# Editing a minibinder against PTS sugar transporter subunit IIA

The target is PTS sugar transporter subunit IIA from Erysipelotrichales.

Target sequence: MESSIDLSKVFVKDAVVLDHEPFLNKDAMFDFMVDRFVQAGIVTDKQQYLDALQYREGLGSTYMGNFIALPHGKCDAVIQPGIGFCRCISPFQYESCGESGEVKYIFMLAIAGTQTGDEYMRVLAALAGLLAHYEFIDLVSKAKSYDEILEIIKEFKK

Starting binder sequence: KTYYKNLFAILINKVRDEKHALEKKKMWDEFFKLFEKVKGFMTDKDRKDIFKEIKKLYGEVMKEVKERLKRTGN

Here is the predicted structure of the unmutated complex.
Amino acid sequence: MESSIDLSKVFVKDAVVLDHEPFLNKDAMFDFMVDRFVQAGIVTDKQQYLDALQYREGLGSTYMGNFIALPHGKCDAVIQPGIGFCRCISPFQYESCGESGEVKYIFMLAIAGTQTGDEYMRVLAALAGLLAHYEFIDLVSKAKSYDEILEIIKEFKK
Amino acid sequence: KTYYKNLFAILINKVRDEKHALEKKKMWDEFFKLFEKVKGFMTDKDRKDIFKEIKKLYGEVMKEVKERLKRTGN
Repeated sequence: MESSIDLSKVFVKDAVVLDHEPFLNKDAMFDFMVDRFVQAGIVTDKQQYLDALQYREGLGSTYMGNFIALPHGKCDAVIQPGIGFCRCISPFQYESCGESGEVKYIFMLAIAGTQTGDEYMRVLAALAGLLAHYEFIDLVSKAKSYDEILEIIKEFKK
Repeated sequence: KTYYKNLFAILINKVRDEKHALEKKKMWDEFFKLFEKVKGFMTDKDRKDIFKEIKKLYGEVMKEVKERLKRTGN
């Protein structure tokens, strides 16, 4: 456990949304996803976390290509680490730090302000480790429920 | 740009943003473990290009660590 993160415990049920309509833009997607984190009790101040996301966006693009975006941010309004996932029924234009591309899959990572940089990187690297596998993306593209998402994560992390 | 180059650029940017040198080094170590784990999925060109950036980042990190330790050693 200490040598790896169990991401199945970091995904936030209320912030896992399947087959959502495409968003108008990145900011609309941020607004929606952060509301879900607030509803889940993971984020206690919507605007503070939105500001953390925008700070990170200013450092460099969070667009990965292959229809995937990986927005993330750390602030005191996040009380525990959380990952939100949204799969859109069709892609939308995602502009991030001068890059633009089509996105269907959003993995949003919230990190508590009390966590160290090392703890932040461990969660981010664990998620990146899943995203490094084309098979993982293919599986989540076809998942029918939150429980299926968790099962994919648990079986894949080996 | 390729998928793996974008993925690793995201991680590199996060390491660079860390202001505390000793934490930055811990983050680099975690980042490098990931590279070693997934480098086999990359083309030779992507692996070479990404490794070049990883080495550059290591030099930056270790310079900051040395500067930090020098202050605390005085």

All structures and binding effects here are model predictions, so experiments might show something different.

## 1. Lysine 26 to alanine

Changing lysine 26 to alanine in the binder's second helix is predicted to weaken binding greatly. Both side chains touch the target's Asp118, but only lysine brings a positive charge to that acid. In the variant, the binder's Glu23 also sits close to Asp118, so the lysine may have been offsetting repulsion between negative groups. The starting design remains the template, the best design so far and the one that receives the next edit.

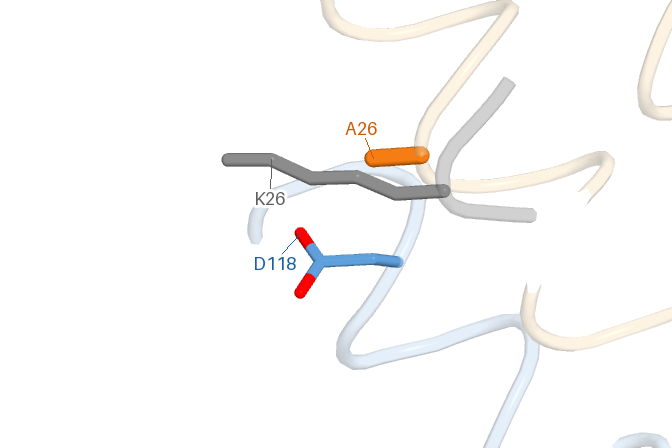
Lysine 26 to alanine beside target Asp118, with the old side chain in gray, the new one in orange and the target in blue. In every panel, a dashed line is a polar contact in that particular model; the discussion ignores those that don't recur across predictions.

## 2. Lysine 19 to glutamate

The edit of lysine 19 to glutamate, in a binder loop, is predicted to be harmless, leaving binding about the same. Lys19 only grazes the target's Tyr55, and glutamate makes no lasting contact with the target. With so little interaction at stake, even a charge reversal seems to matter little. The template keeps its lysine.

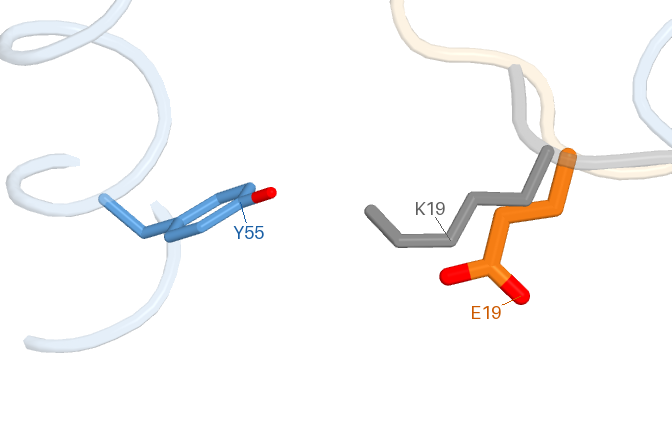
Lysine 19 to glutamate, shown with target Tyr55.

## 3. Tyrosine 4 to valine

With the edit of tyrosine 4 to valine in the binder's first helix, computed binding goes down. Tyr4 rests against the target's Ala132 and hydrogen bonds to its backbone. Valine, shorter and lacking a hydroxyl group, does neither, which probably accounts for the drop. Farther along the helix, binder Asp17 also loses its hold on target Tyr55 and Leu59. The edit is set aside.

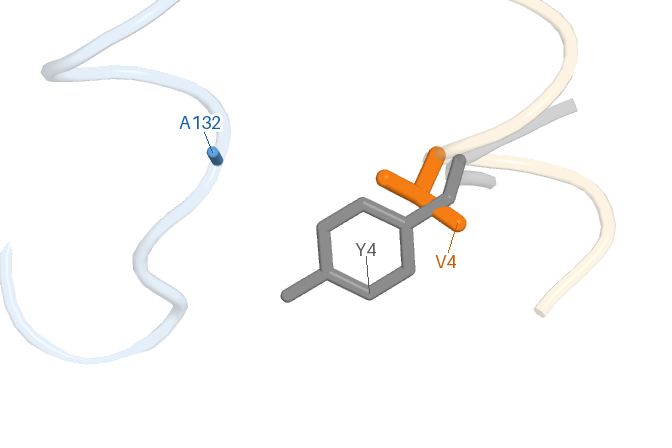
Tyrosine 4 to valine, shown with target Ala132.

## 4. Glutamate 23 to isoleucine

Changing glutamate 23 to isoleucine in the second helix is predicted to strengthen binding. Glu23 hydrogen bonds to the backbone of the target's Asp118, whereas isoleucine lies against both Gly117 and Asp118. Binder Met27 now reaches Asp118 too, and binder Glu30 no longer holds its negative charge close to that residue.

Nonpolar packing with less negative charge nearby seems to suit this acidic spot, enough to outweigh the lost hydrogen bond and another between binder Asp17 and target Tyr55. This variant becomes the template.

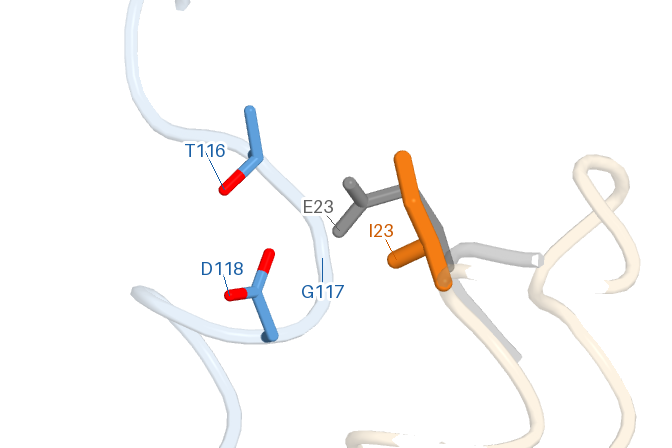
Glutamate 23 to isoleucine, shown with target Thr116, Gly117 and Asp118.

## 5. Asparagine 13 to glutamine

The edit of asparagine 13 to glutamine in the first helix is computed to be unfavorable. Asn13 brushes the target's Leu59 and Gly60, while the longer glutamine brushes only Leu59. That small difference explains little, and the cost may be indirect: binder Lys14 ends up near the similarly charged target Arg56 and loses contact with target Met121. The template keeps Asn13.

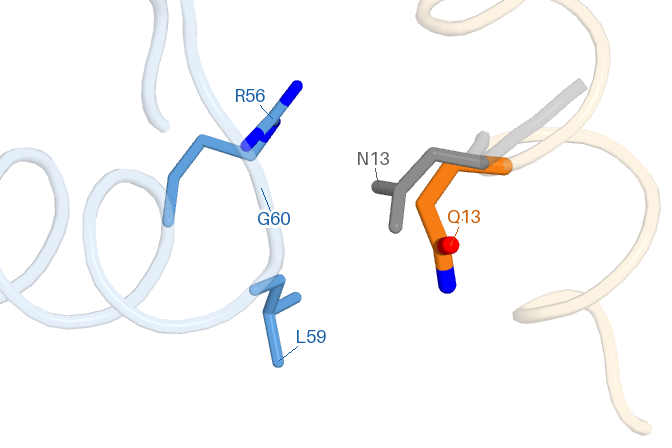
Asparagine 13 to glutamine, shown with target Arg56, Leu59 and Gly60.

## 6. Leucine 34 to tyrosine

This round changes leucine 34 to tyrosine in the second helix, and the variant is predicted to bind much more weakly. Leu34 sits against the target's Ala125, but tyrosine meets Gly129 instead. Binder Tyr3 also loses its contacts with target Asn66 and Ile68 and its hydrogen bond to Leu131. The small residues on this target helix allow close approach, and a bulky ring probably cannot fit without shifting the binder. Leu34 stays.

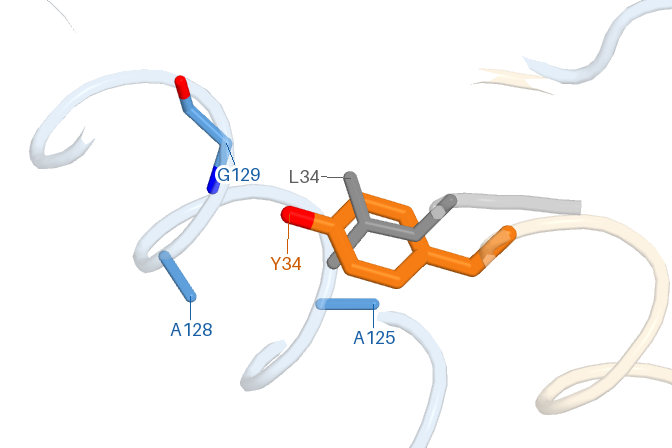
Leucine 34 to tyrosine, shown with target Ala125, Ala128 and Gly129.

## 7. Tyrosine 3 to arginine

Changing tyrosine 3 to arginine, early in the first helix, is predicted to be very harmful. In the template, Tyr3 nestles among the target's Met64, Asn66, Ile68, Leu131 and Tyr134 and hydrogen bonds to the Leu131 backbone. Arginine keeps that bond but loses the packing against Ile68 and Leu131. This suggests that the value of tyrosine lies largely in its ring, which fills a mostly nonpolar site better than a flexible, charged chain. The template is unchanged.

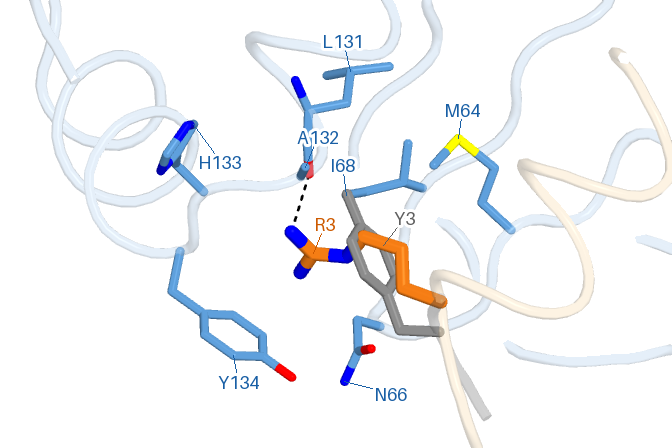
Tyrosine 3 to arginine, with target residues including Met64, Asn66, Ile68, Leu131 and Tyr134.

## 8. Methionine 27 to isoleucine

After the edit of methionine 27 to isoleucine in the second helix, computed binding goes down. Both residues touch the target's Gly117, Asp118 and Met121, and binder Leu11 and Phe31 even gain contact with Met121, so the contacts do not explain the result. Flexible methionine may simply follow this surface better than a branched side chain. Met27 is retained.

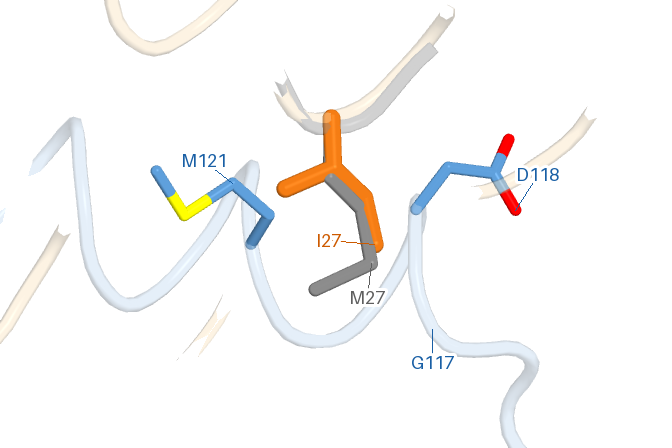
Methionine 27 to isoleucine, shown with target Gly117, Asp118 and Met121.

## 9. Leucine 7 to alanine

Changing leucine 7 to alanine in the first helix is predicted to weaken binding severely. Leu7 bridges Met64 in a target loop and Ala128 and Ala132 on a target helix. The alanine variant cannot be placed reliably on the target, so its contacts are unknown. A lone methyl group would probably leave a gap between those nonpolar surfaces. The edit is not carried forward.

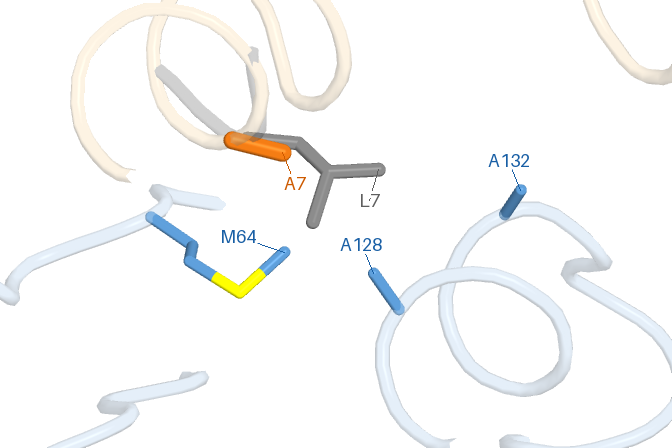
Leucine 7 to alanine, with the variant laid onto the template's pose beside target Met64, Ala128 and Ala132.

## 10. Leucine 11 to methionine

The edit of leucine 11 to methionine in the first helix is computed to be strongly unfavorable. Leu11 contacts the target's Leu124 and Ala128. Methionine keeps Leu124 but trades Ala128 for Met121 and Ala125. Meanwhile, binder Tyr3 loses target Ile68 and Tyr134, and binder Asn6 switches hydrogen bond partners. Being nonpolar is apparently not enough here, and leucine's shape may help seat the whole helix. The template keeps Leu11.

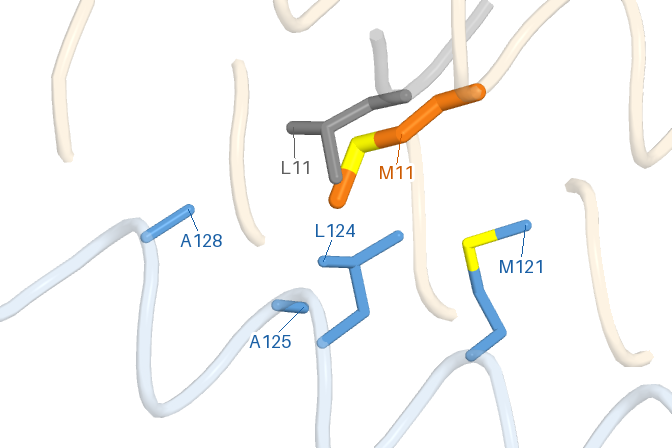
Leucine 11 to methionine, shown with target Met121, Leu124, Ala125 and Ala128.

## 11. Lysine 33 to arginine

With the edit of lysine 33 to arginine in the second helix, computed binding goes down sharply. Lys33 has no stable partner on the target, and arginine only skims the target's Met1 and Ser3, too little to explain so large an effect. Binder Tyr3 does lose target Asn66, Ile68 and Tyr134, which suggests a shifted fit, though the cause is unclear. Lys33 stays.

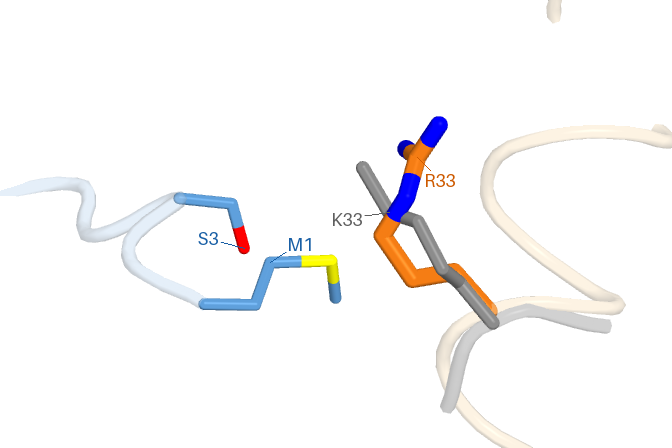
Lysine 33 to arginine, shown with target Met1 and Ser3.

## 12. Asparagine 6 to histidine

This round changes asparagine 6 to histidine in the first helix, giving a variant predicted to bind more weakly. Asn6 touches the target's Met64 and hydrogen bonds to its backbone. Histidine still touches Met64 and adds Tyr63, but it bonds instead to the target's Tyr63 backbone and Glu99. Extra contacts need not add strength: polar groups give up water to form them, and the original bond may have better geometry. The edit is dropped.

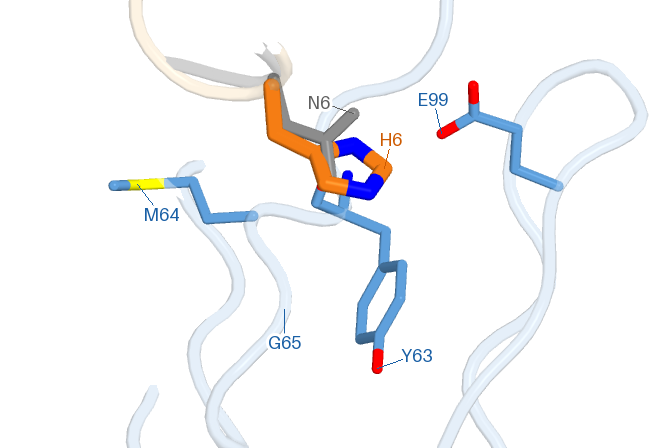
Asparagine 6 to histidine, shown with target Tyr63, Met64, Gly65 and Glu99.

## 13. Leucine 7 to isoleucine

Changing leucine 7 to isoleucine is predicted to be harmful, though less so than alanine at this position. Isoleucine keeps the contacts with target Met64 and Ala128 but misses Ala132, and binder Tyr3 moves its hydrogen bond from target Leu131 to Ala128. Together, the two edits suggest that nonpolar bulk matters most here, while the position of the branch refines the fit. Leu7 remains in the template.

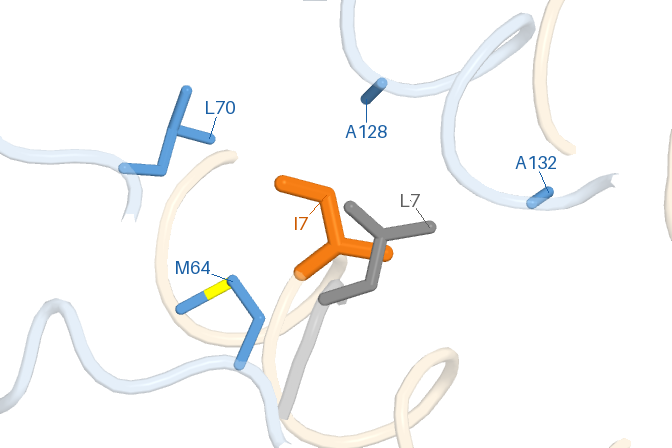
Leucine 7 to isoleucine, shown with target Met64, Leu70, Ala128 and Ala132.

## 14. Leucine 11 to aspartate

The edit of leucine 11 to aspartate is predicted to weaken binding greatly. Whereas leucine lies against the target's Leu124 and Ala128, the variant yields no trustworthy bound arrangement. Burying a charge against nonpolar side chains strips away its water without supplying a partner, which is a likely cause. The template is unchanged.

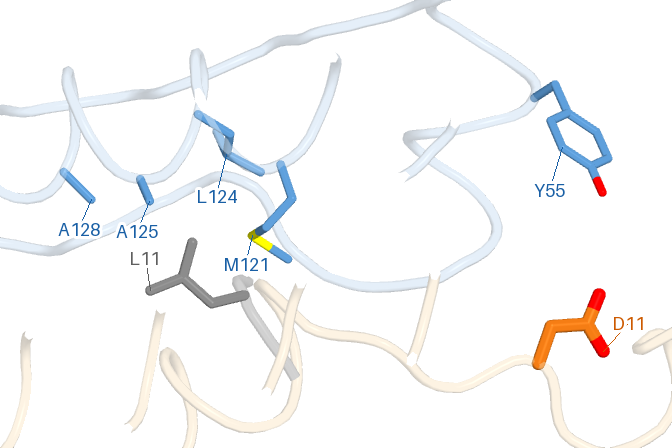
Leucine 11 to aspartate, with the variant laid onto the template's pose and target Tyr55, Met121, Leu124, Ala125 and Ala128 drawn.

## 15. Leucine 11 to asparagine

Changing leucine 11 to asparagine is computed to be highly unfavorable. Again, the binder's placement is too uncertain to read contacts from. Asparagine resembles aspartate but is neutral, so charge alone cannot explain both results. Taken with methionine, they suggest that the surface around target Leu124 and Ala128 needs both leucine's nonpolar character and its shape. Leu11 is kept.

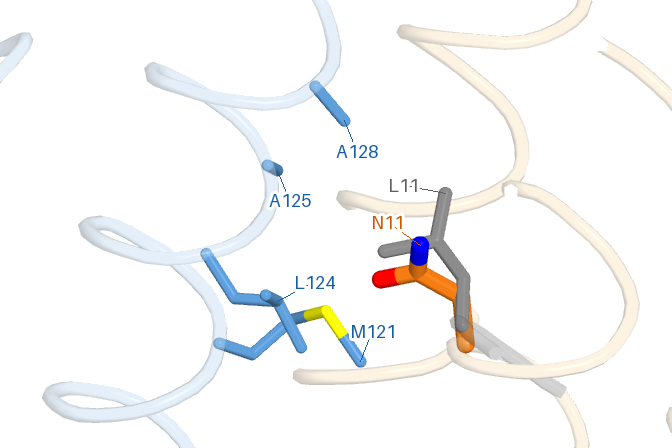
Leucine 11 to asparagine, with the variant laid onto the template's pose beside target Met121, Leu124, Ala125 and Ala128.

## 16. Phenylalanine 41 to leucine

With the edit of phenylalanine 41 to leucine in the second helix, computed binding goes up. Phe41 touches the target's His133, while leucine reaches both His133 and Ala132. The smaller side chain may settle around the end of the target helix more easily than a rigid ring. Leu41 joins Ile23 in the template.

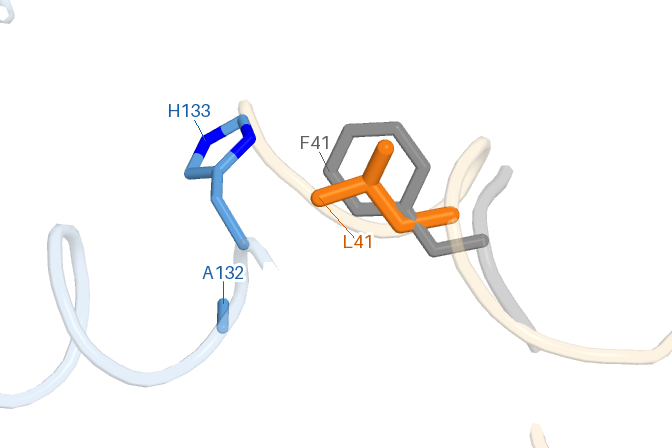
Phenylalanine 41 to leucine, shown with target Ala132 and His133.

## 17. Lysine 14 to valine

This round changes lysine 14 to valine in the first helix, and the variant is predicted to bind more tightly. Lys14 lies against the target's Tyr120, Met121 and Leu124, and valine keeps these neighbors while adding His72. Valine probably suits this largely nonpolar patch because it packs there without bringing a positive charge toward target Arg56.

Elsewhere, the backbone of binder Ile10 gains a hydrogen bond to Arg56 and binder Lys1 forms a salt bridge with target Glu99, although binder Ile23 loses touch with target Asp118. The variant becomes the template.

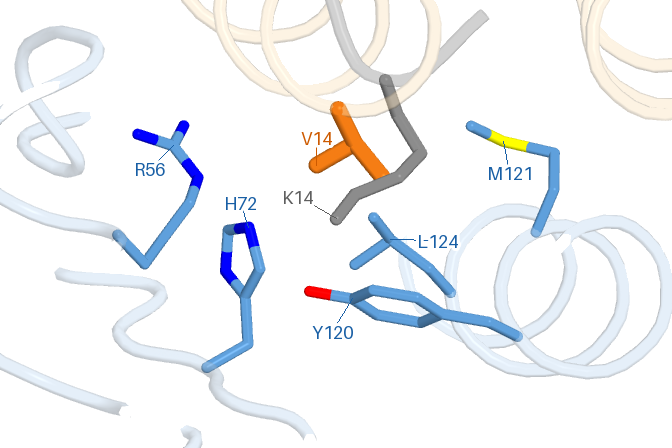
Lysine 14 to valine, shown with target Arg56, His72, Tyr120, Met121 and Leu124.

## What this target wants from a binder

The best design combines glutamate 23 to isoleucine, phenylalanine 41 to leucine and lysine 14 to valine. It is predicted to bind much more tightly than the starting design, and its interface is modelled with confidence.

Final binder sequence: KTYYKNLFAILINVVRDEKHALIKKKMWDEFFKLFEKVKGLMTDKDRKDIFKEIKKLYGEVMKEVKERLKRTGN

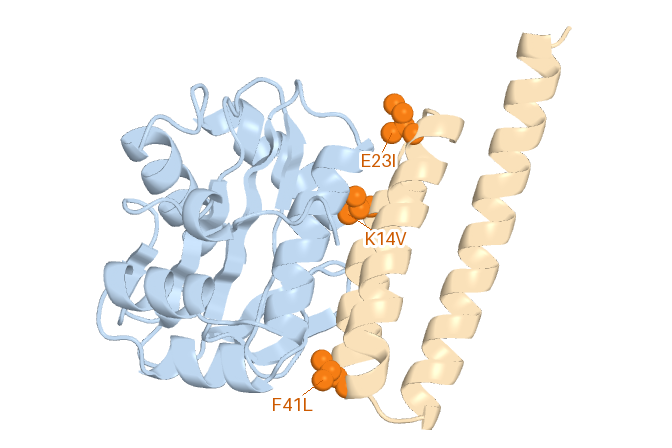
The whole final complex, with the target in pale blue, the binder in pale orange and the side chains that differ from the start as orange spheres.

The predictions favor a closely fitted nonpolar face on the binder's first helix. Tyr3 supplies a ring for the site around target Ile68 and Leu131, Leu7 spans target Met64, Ala128 and Ala132, and Leu11 covers target Leu124 and Ala128. A compact, uncharged Val14 extends that face to target His72 and Tyr120. Alongside it, binder Tyr4 and Asn6 provide hydrogen bonds to the target's backbone.

On the binder's second helix, the predictions favor nonpolar Ile23, positive Lys26 and flexible Met27 around target Gly117 and Asp118. At binder positions 34 and 41, which face target Ala125 and the Ala132 and His133 pair respectively, leucine is preferred over the aromatic residues tried.

The predictions argue against shrinking binder position 7, putting polar groups at 11, replacing the ring at 3 with a charged chain, or removing the positive charge at 26. Conservative edits also call for care, since those at binder positions 7, 11, 13, 27 and 33 all lower computed binding.